# Substitutions in a minibinder against UPF0122 protein CVV02_09710

The target is UPF0122 protein CVV02_09710, from Bacillota.

Target sequence: MNEIVEKTLLYDFYGELLTDNQKKIYGYYHLDDLSLGEISEQMNISRQGVFDALKRCDHQLRHFEEMLQLVKKFAHNTSRVQEIAKLVGAIKGKLSSTDESLLEEVNRIEYITKSLLKDL

Starting minibinder: GFRSKDAVFRVLREFPPLSVRIAMREGMRERRRWRRRNGLDDDDESEDARSLYVLSRVAEILLEARANA

The predicted pose of the binder on its target:
């Protein structure tokens, strides 16, 4: 998993378990792409304080993932749904215009699969 | 209630990840409302107390929903 995507998912799943200040600092740095200096000014704390908070947040989020594995399960489920989408596309590409009933069912599966990927 | 963090983690690992995520948001909203009513500052709360409370509440919400389904 890409590190940026991993950090985003860790925050999405476990960010509510951080304090409000920790959530702001982590979100500013990893989601809003602010520098340590910019966060330092925004939060009125030292740059070292921002760095230390980010390291602690990272440790805490990874600890929750170690214990709960919600991100791992989500990524696994997403990968399986993506594989289904590929298979549906392949099946759809093999159908002729004379397979109208089957094509309707495949289109329904495709719709559900794409809806799942959008809502994940 | 739950007697340990390990018991809470075992329960939560049995639920779909998105269900746990949704319940976390609700459990945290409940805790923030409760702390505001009692004049408590977020900065004073121990990280362990916060996470244990929220995760325990999440487990209760999910177990109740399962029992009523």
């Amino acid at each position: 998993m890409n590190e940026i995507v991993e950090k985003t998912l860790l925050y999405d799943f476990y960010g509510e378990l951080l304090t409000d200040n920790q959530k702001k600092i982590y979100g500013y740095y990893h989601l809003d792409d602010l520098s340590l200096g910019e966060i330092s000014e925004q939060m009125n704390i030292s740059r070292q304080g921002v760095f230390d908070a980010l390291k602690r947040c990272d440790h805490q989020l990874r600890h929750f993932e170690e214990m709960l594995q919600l991100v791992k399960k989500f990524a696994h489920n997403t990968s399986r749904v993506q594989e289904i989408a590929k298979l549906v596309g392949a099946i759809k590409g093999k159908l002729s215009s004379t397979d109208e009933s089957l094509l309707e069912e495949v289109n329904r599966i495709e719709y559900i699969t794409k809806s799942l990927l959008k809502d994940l | 209630g739950f007697r340990s963090k390990d018991a809470v983690f075992r329960v939560l690992r049995e639920f779909p990840p998105l269900s746990v995520r949704i319940a976390m948001r609700e459990g945290m909203r409940e805790r923030r409302r409760w702390r505001r009513r009692n004049g408590l500052d977020d900065d004073d709360e121990s990280e362990d107390a916060r996470s244990l409370y929220v995760l325990s509440r999440v487990a209760e919400i999910l177990l109740e929903a399962r029992a009523n389904a």

All structures and binding outcomes described here are computational predictions, not measurements.

## The binder's acidic loop and helix 2

The D43V mutant leaves predicted binding essentially unchanged from the starting design. Binder Asp43 lies in the loop between helices 2 and 3 and only grazes target Asn21, while valine makes no lasting contact. The neighbouring binder Asp42 no longer sits near the like charge of target Asp20, but this brings no evident gain. The starting design remains the running best.

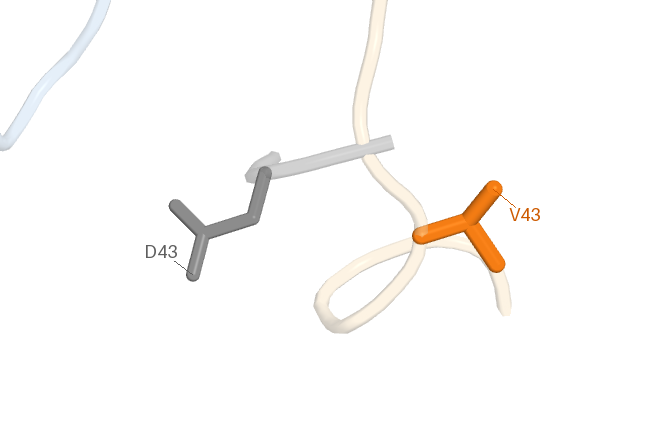
D43V, with the old binder laid onto the new pose, the old side chain in gray and the new one in orange; target residues are blue in close-ups, but none is near enough to appear here. These views use one predicted model apiece and draw its polar contacts as dashes; a bond that most other predictions lack is treated as absent in the text.

V20A+D42Y is a far poorer predicted binder. In the running best, Val20 of helix 2 rests against target Leu70, and loop residue Asp42 lies near target Asp20. The mutant cannot be placed reliably on the target, so its contacts are unknown. Alanine may be too short to keep the hydrophobic contact with Leu70, but its effect cannot be separated from that of the bulky tyrosine.

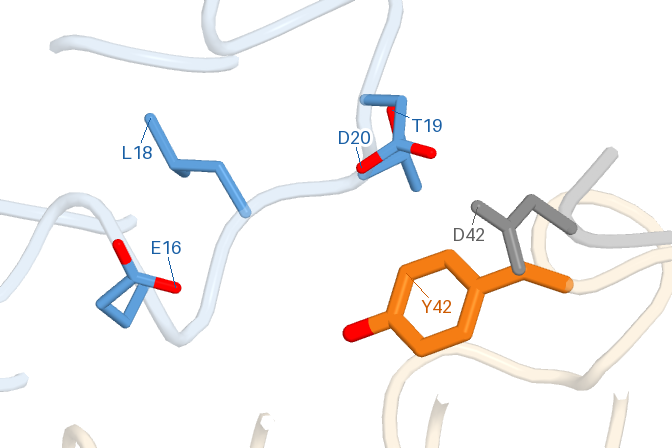
D42Y, shown with target Glu16, Leu18, Thr19 and Asp20.

D42P is predicted to be neutral and is not carried forward. Proline removes the negative charge beside target Asp20 and makes no persistent contact of its own. Binder Asp43 gains a hydrogen bond to the backbone of that aspartate, while binder Arg50 loses its packing against target Leu18. Repulsion between the acidic side chains probably costs little, as is common where water can screen the charges.

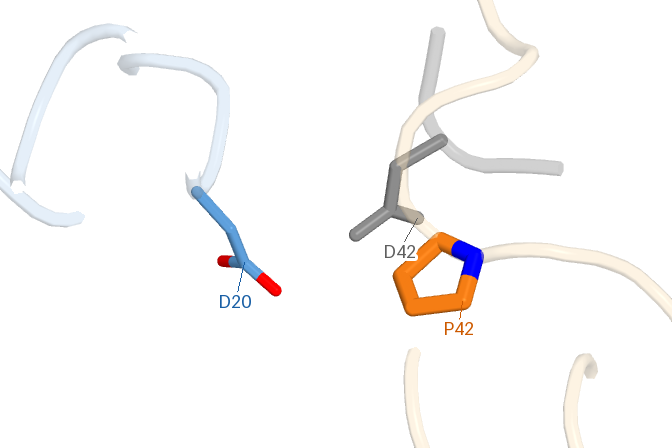
D42P, shown with target Asp20.

With V20A+L40D, predicted binding is greatly reduced. The binder side chain that meets target Leu70 is again shortened, and a charge replaces loop residue Leu40, which has no stable target contact. No dependable binding mode emerges. The shared V20A is a plausible cause of the large losses in both double mutants, although it is never tested alone.

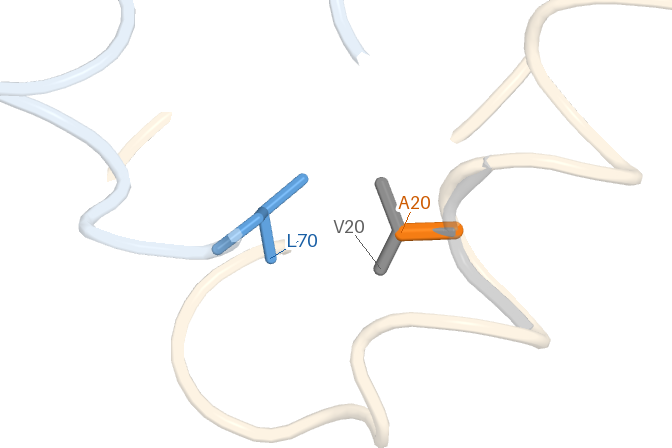
V20A, shown with target Leu70.

## Binder helices 3 and 1

V54Y is predicted to be damaging. Binder Val54, in helix 3, lies against target Leu17, and tyrosine keeps that contact. Elsewhere, binder Arg50 gains a hydrogen bond to the backbone of target Leu17, but binder Pro17 loses contact with target Phe74. One interpretation is that the large ring shifts the binder at a site better suited to a compact aliphatic side chain.

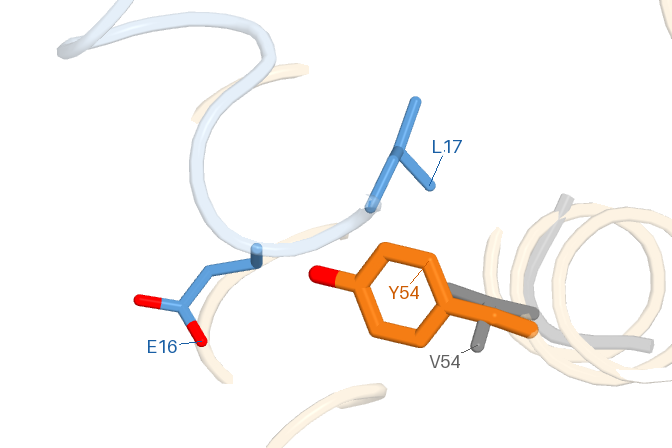
V54Y, shown with target Glu16 and Leu17.

Predicted binding is weaker for R13F. Binder Arg13, in helix 1, donates a side-chain hydrogen bond to the backbone of target Met67, and its own backbone bonds to target Lys73. Phenylalanine keeps the latter bond and lies against target Leu68, Gln69 and Lys73, but its ring has no donor for Met67. Binder Pro17 also loses target Phe74, and binder Glu47 loses its hydrogen bond to target Gln22 and its salt bridge with target Arg56. The added packing apparently does not make up for these losses.

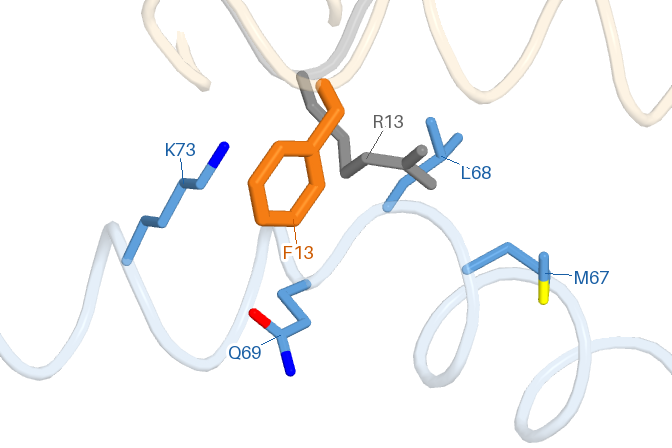
R13F, shown with target Met67, Leu68, Gln69 and Lys73.

The S51T substitution is predicted to be tolerated, with no gain, and is not retained. Serine and threonine at this helix 3 position both touch target Phe64, so there seems to be room for an extra methyl group. Nearby, binder Arg50 exchanges its packing against target Leu18 for a hydrogen bond to the backbone of target Leu17.

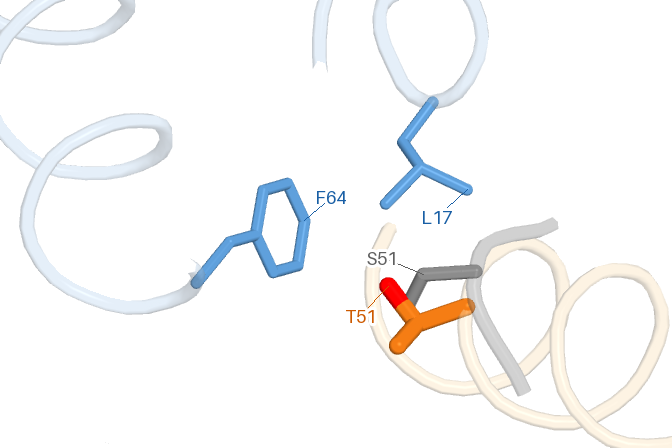
S51T, shown with target Leu17 and Phe64.

## Helix 2 and the target's aromatic residues

P17Q+S51F is predicted to be strongly deleterious. Binder Pro17, at the start of helix 2, nestles among target Phe13, Leu70, Lys73 and Phe74, while binder Ser51 meets target Phe64. The mutant has no reliably modelled position on the target. Glutamine puts a flexible polar group into a largely hydrophobic site, and phenylalanine may overfill a space that accepts serine or threonine. Either or both could be responsible.

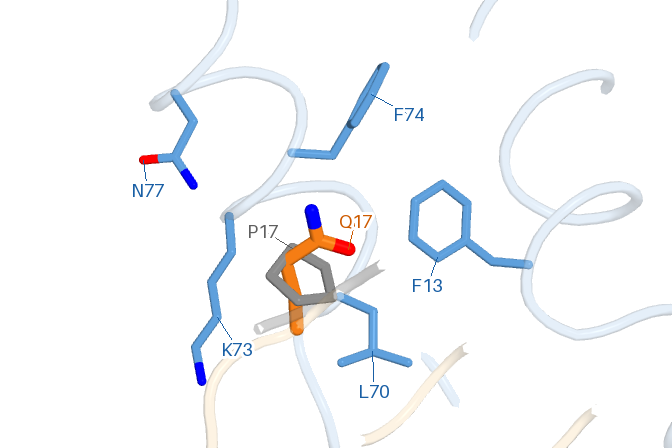
P17Q, shown with target Phe13, Leu70, Lys73, Phe74 and Asn77.

For L18Y+D43P, predicted binding is about the same as for the running best. Binder Leu18, in helix 2, touches target Phe13 and Phe74, whereas tyrosine makes no consistent contact. Proline at loop position 43 likewise gives up the marginal contact with target Asn21. Binder Pro17 loses target Phe74, binder Phe9 gains target Phe64, and binder Asp42 is no longer close to target Asp20. These changes may offset one another, or the leucine may contribute little. Neither substitution is kept.

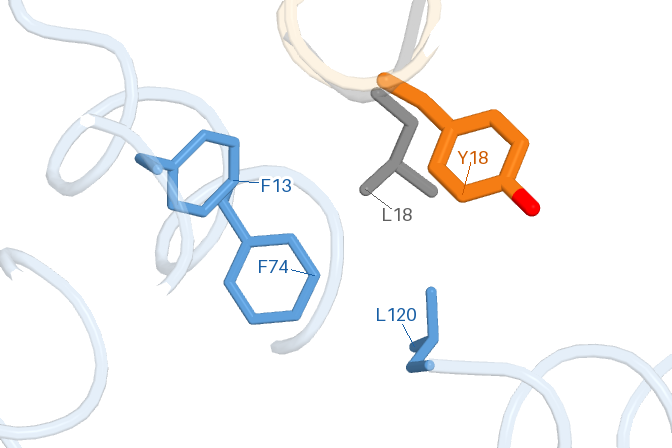
L18Y, shown with target Phe13, Phe74 and Leu120.

M24P+D43L makes predicted binding much weaker. Binder Met24 lies in the middle of helix 2 against target Tyr14 and Leu17, and binder Asp43 is peripheral. The modelled complex is too uncertain for new contacts to be assigned. Proline lacks both methionine's reach and the backbone hydrogen needed within a helix. Since valine and proline appear acceptable at position 43, M24P is the likelier cause, though the pair does not isolate it.

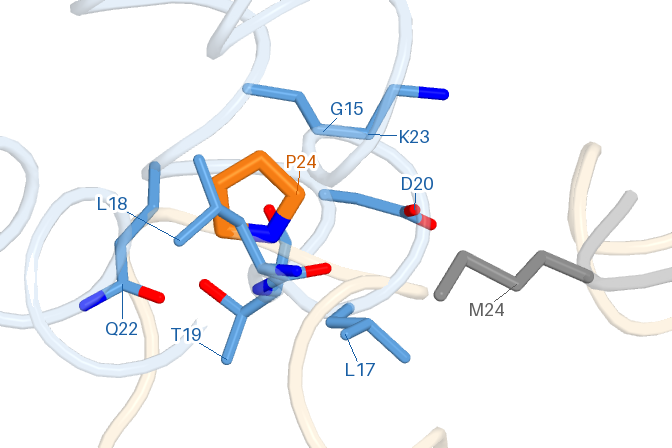
M24P, with the mutant laid onto the earlier design's pose, shown with target Gly15, Leu17, Leu18, Thr19, Asp20, Gln22 and Lys23.

The P17F+D42I mutant is a poorer predicted binder. Phenylalanine touches the same target residues as proline did, namely Phe13, Leu70, Lys73 and Phe74, and isoleucine only brushes target Asp20. Binder Phe9 gains target Phe64, but binder Arg13 loses its backbone hydrogen bond to target Lys73, and binder Leu18 loses target Phe74. The larger ring may hold its neighbours away from the target, although a contribution from D42I cannot be excluded.

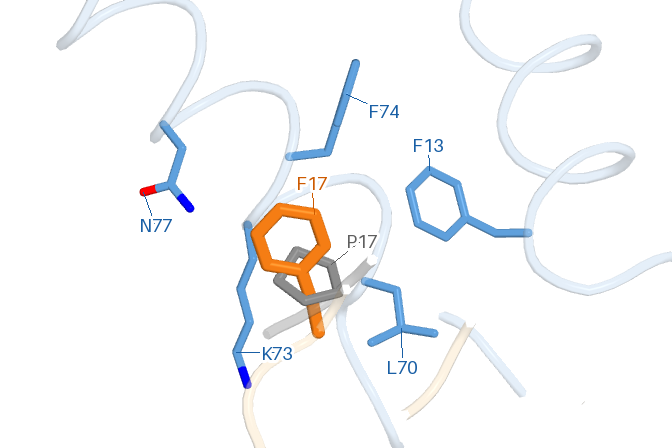
P17F, shown with target Phe13, Leu70, Lys73, Phe74 and Asn77.

## Helix 1 beside binder Phe9

V8A improves predicted binding and becomes the running best. Neither valine nor alanine at this helix 1 position makes sustained contact with the target, but the adjacent binder Phe9 now reaches target Phe64. That contact also appears in R13F, L18Y+D43P and P17F+D42I, so it is not a sufficient explanation. Alanine favours helices more than the branched valine does, and it may help helix 1 settle against the target. Subsequent mutants carry V8A.

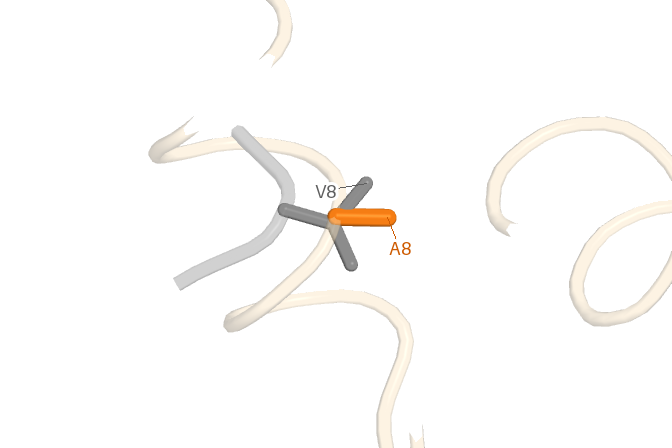
V8A, with no target residue near enough to be drawn.

## Helices 2 and 3 and the target's charged residues

M28A is predicted to be severely damaging relative to the V8A design. Binder Met28, in helix 2, lies against target Glu16, and with alanine there the binder has no well-defined placement. This single substitution shows that the position matters despite its modest footprint. Methionine probably covers the aliphatic part of the glutamate, which a methyl group cannot reach, and it may also support the binder's own fold.

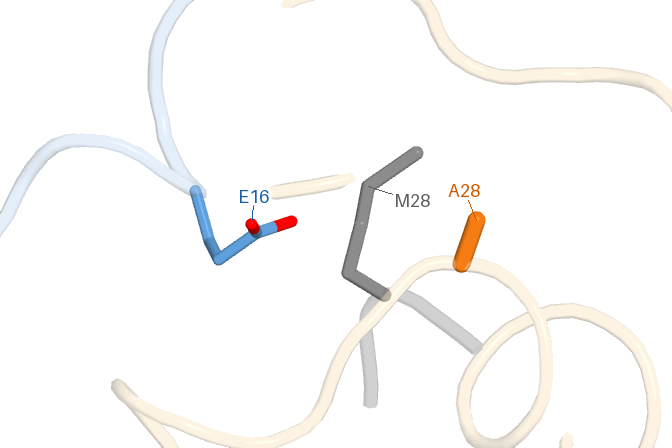
M28A, shown with target Glu16.

Predicted binding is effectively unchanged by R25E+R50V. In the running best, Arg25 of helix 2 forms a salt bridge with target Asp12. Arg50 of helix 3 hydrogen-bonds to the backbone of target Glu16 and Leu18, touches target Leu18 and Thr19, and pairs with target Asp20, but also sits near the like charge of target Lys23.

In the mutant, Glu25 lies against target Glu16, and Val50 makes hydrophobic contact with target Leu17 and Phe64. Binder Met28 moves from target Glu16 to Leu17, binder Arg21 loses its packing against target Asp12, and binder Glu47 loses its hydrogen bond to target Gln22. New nonpolar contact may compensate for the lost polar bonds, whose net value is often small on an exposed surface. The pair is not carried forward.

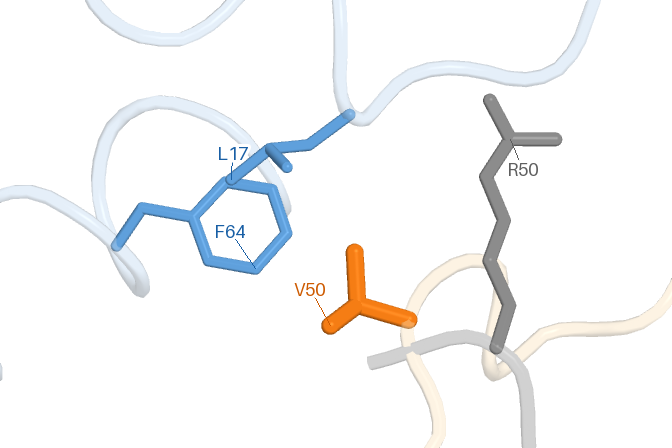
R50V, with the old binder laid onto the new pose, shown with target Leu17 and Phe64.

E47Q is predicted to be neutral, leaving the running best in place. Binder Glu47, in helix 3, hydrogen-bonds to target Gln22 and Gln60 and forms a salt bridge with target Arg56. Glutamine, whose amide can donate a hydrogen bond, instead engages the backbone of target Leu17 and rests against Gln60. Binder Arg32 gains a salt bridge with target Asp20, while binder Arg21 loses its packing against target Asp12. A negative charge at position 47 therefore seems dispensable.

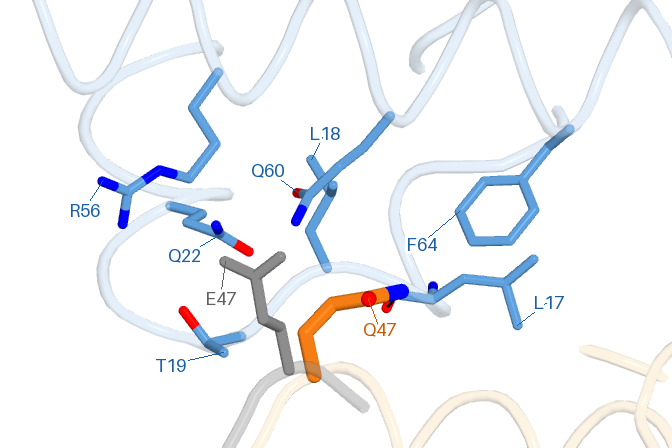
E47Q, shown with target Leu17, Leu18, Thr19, Gln22, Arg56, Gln60 and Phe64.

I22D+R31Y is a far better predicted binder and becomes the running best. Both positions lie in helix 2, and neither holds a stable target contact before or after substitution. The interface changes elsewhere: binder Leu18 gains target Leu120, binder Met24 gains target Glu16, and binder Arg32 switches its salt bridge from target Glu16 to Asp20. The pair may act indirectly, by altering the shape or seating of helix 2. The contacts do not readily explain the size of the gain, and neither substitution can be credited alone.

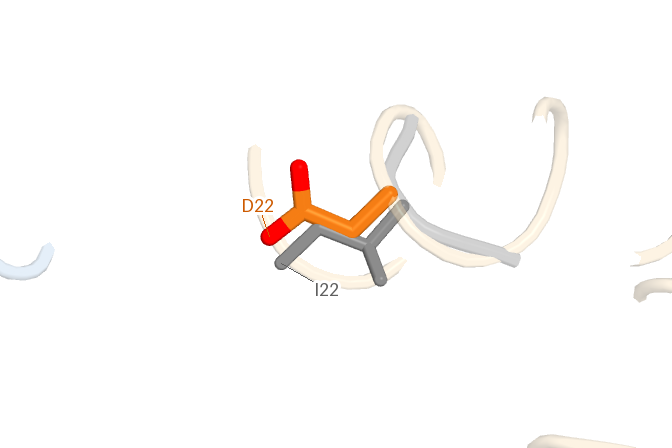
I22D, with no target residue near enough to be drawn.

## The final design and what the target favours

The best design overall is V8A+I22D+R31Y, which has much stronger predicted binding than the start and a confidently modelled interface.

Final minibinder: GFRSKDAAFRVLREFPPLSVRDAMREGMREYRRWRRRNGLDDDDESEDARSLYVLSRVAEILLEARANA

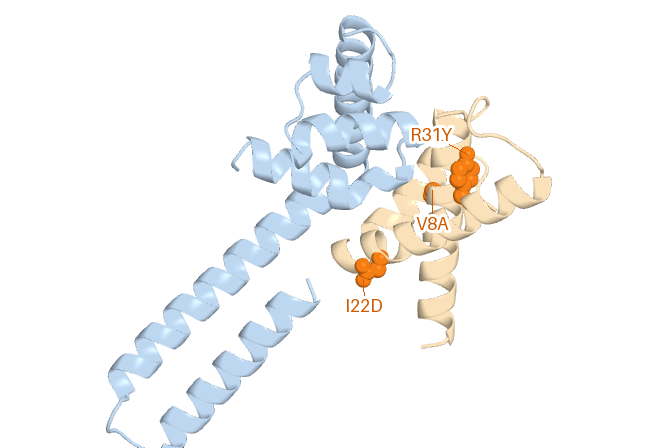
The whole final complex, with the target in pale blue, the binder in pale orange and the side chains that differ from the start as orange spheres.

The predictions favour a binder that covers the target's hydrophobic residues with side chains of closely matched size. In helix 2, this means a compact proline at position 17 among target Phe13, Leu70 and Phe74, valine at 20 against target Leu70, and long, flexible methionines at 24 and 28 over target Glu16 and Leu17. The evidence is most direct for Met28, since the others change only in double mutants. In helix 1, Phe9 and Leu12 cover the region around target Leu68, though neither is varied, and the hydrogen-bonding Arg13 is preferred to phenylalanine. In helix 3, position 51 accepts serine or threonine beside target Phe64, and position 54 prefers valine to tyrosine beside target Leu17.

The charged contacts appear more adaptable. In the final design, binder Arg21 and Arg25 pair with target Asp12, binder Arg32 and Arg50 with target Asp20, and binder Glu47 with target Arg56. Yet both E47Q and R25E+R50V are predicted to be tolerated, and removing a loop charge at position 42 or 43 alone brings no predicted benefit.

The predictions argue against shortening Met28 or placing large aromatic rings at positions 13 and 54. Less directly, they disfavour alanine at 20, proline at 24, glutamine or phenylalanine at 17, and phenylalanine at 51. They favour keeping these contact residues intact while adjusting helical positions that have no stable target contact, with alanine at 8, and aspartate at 22 together with tyrosine at 31.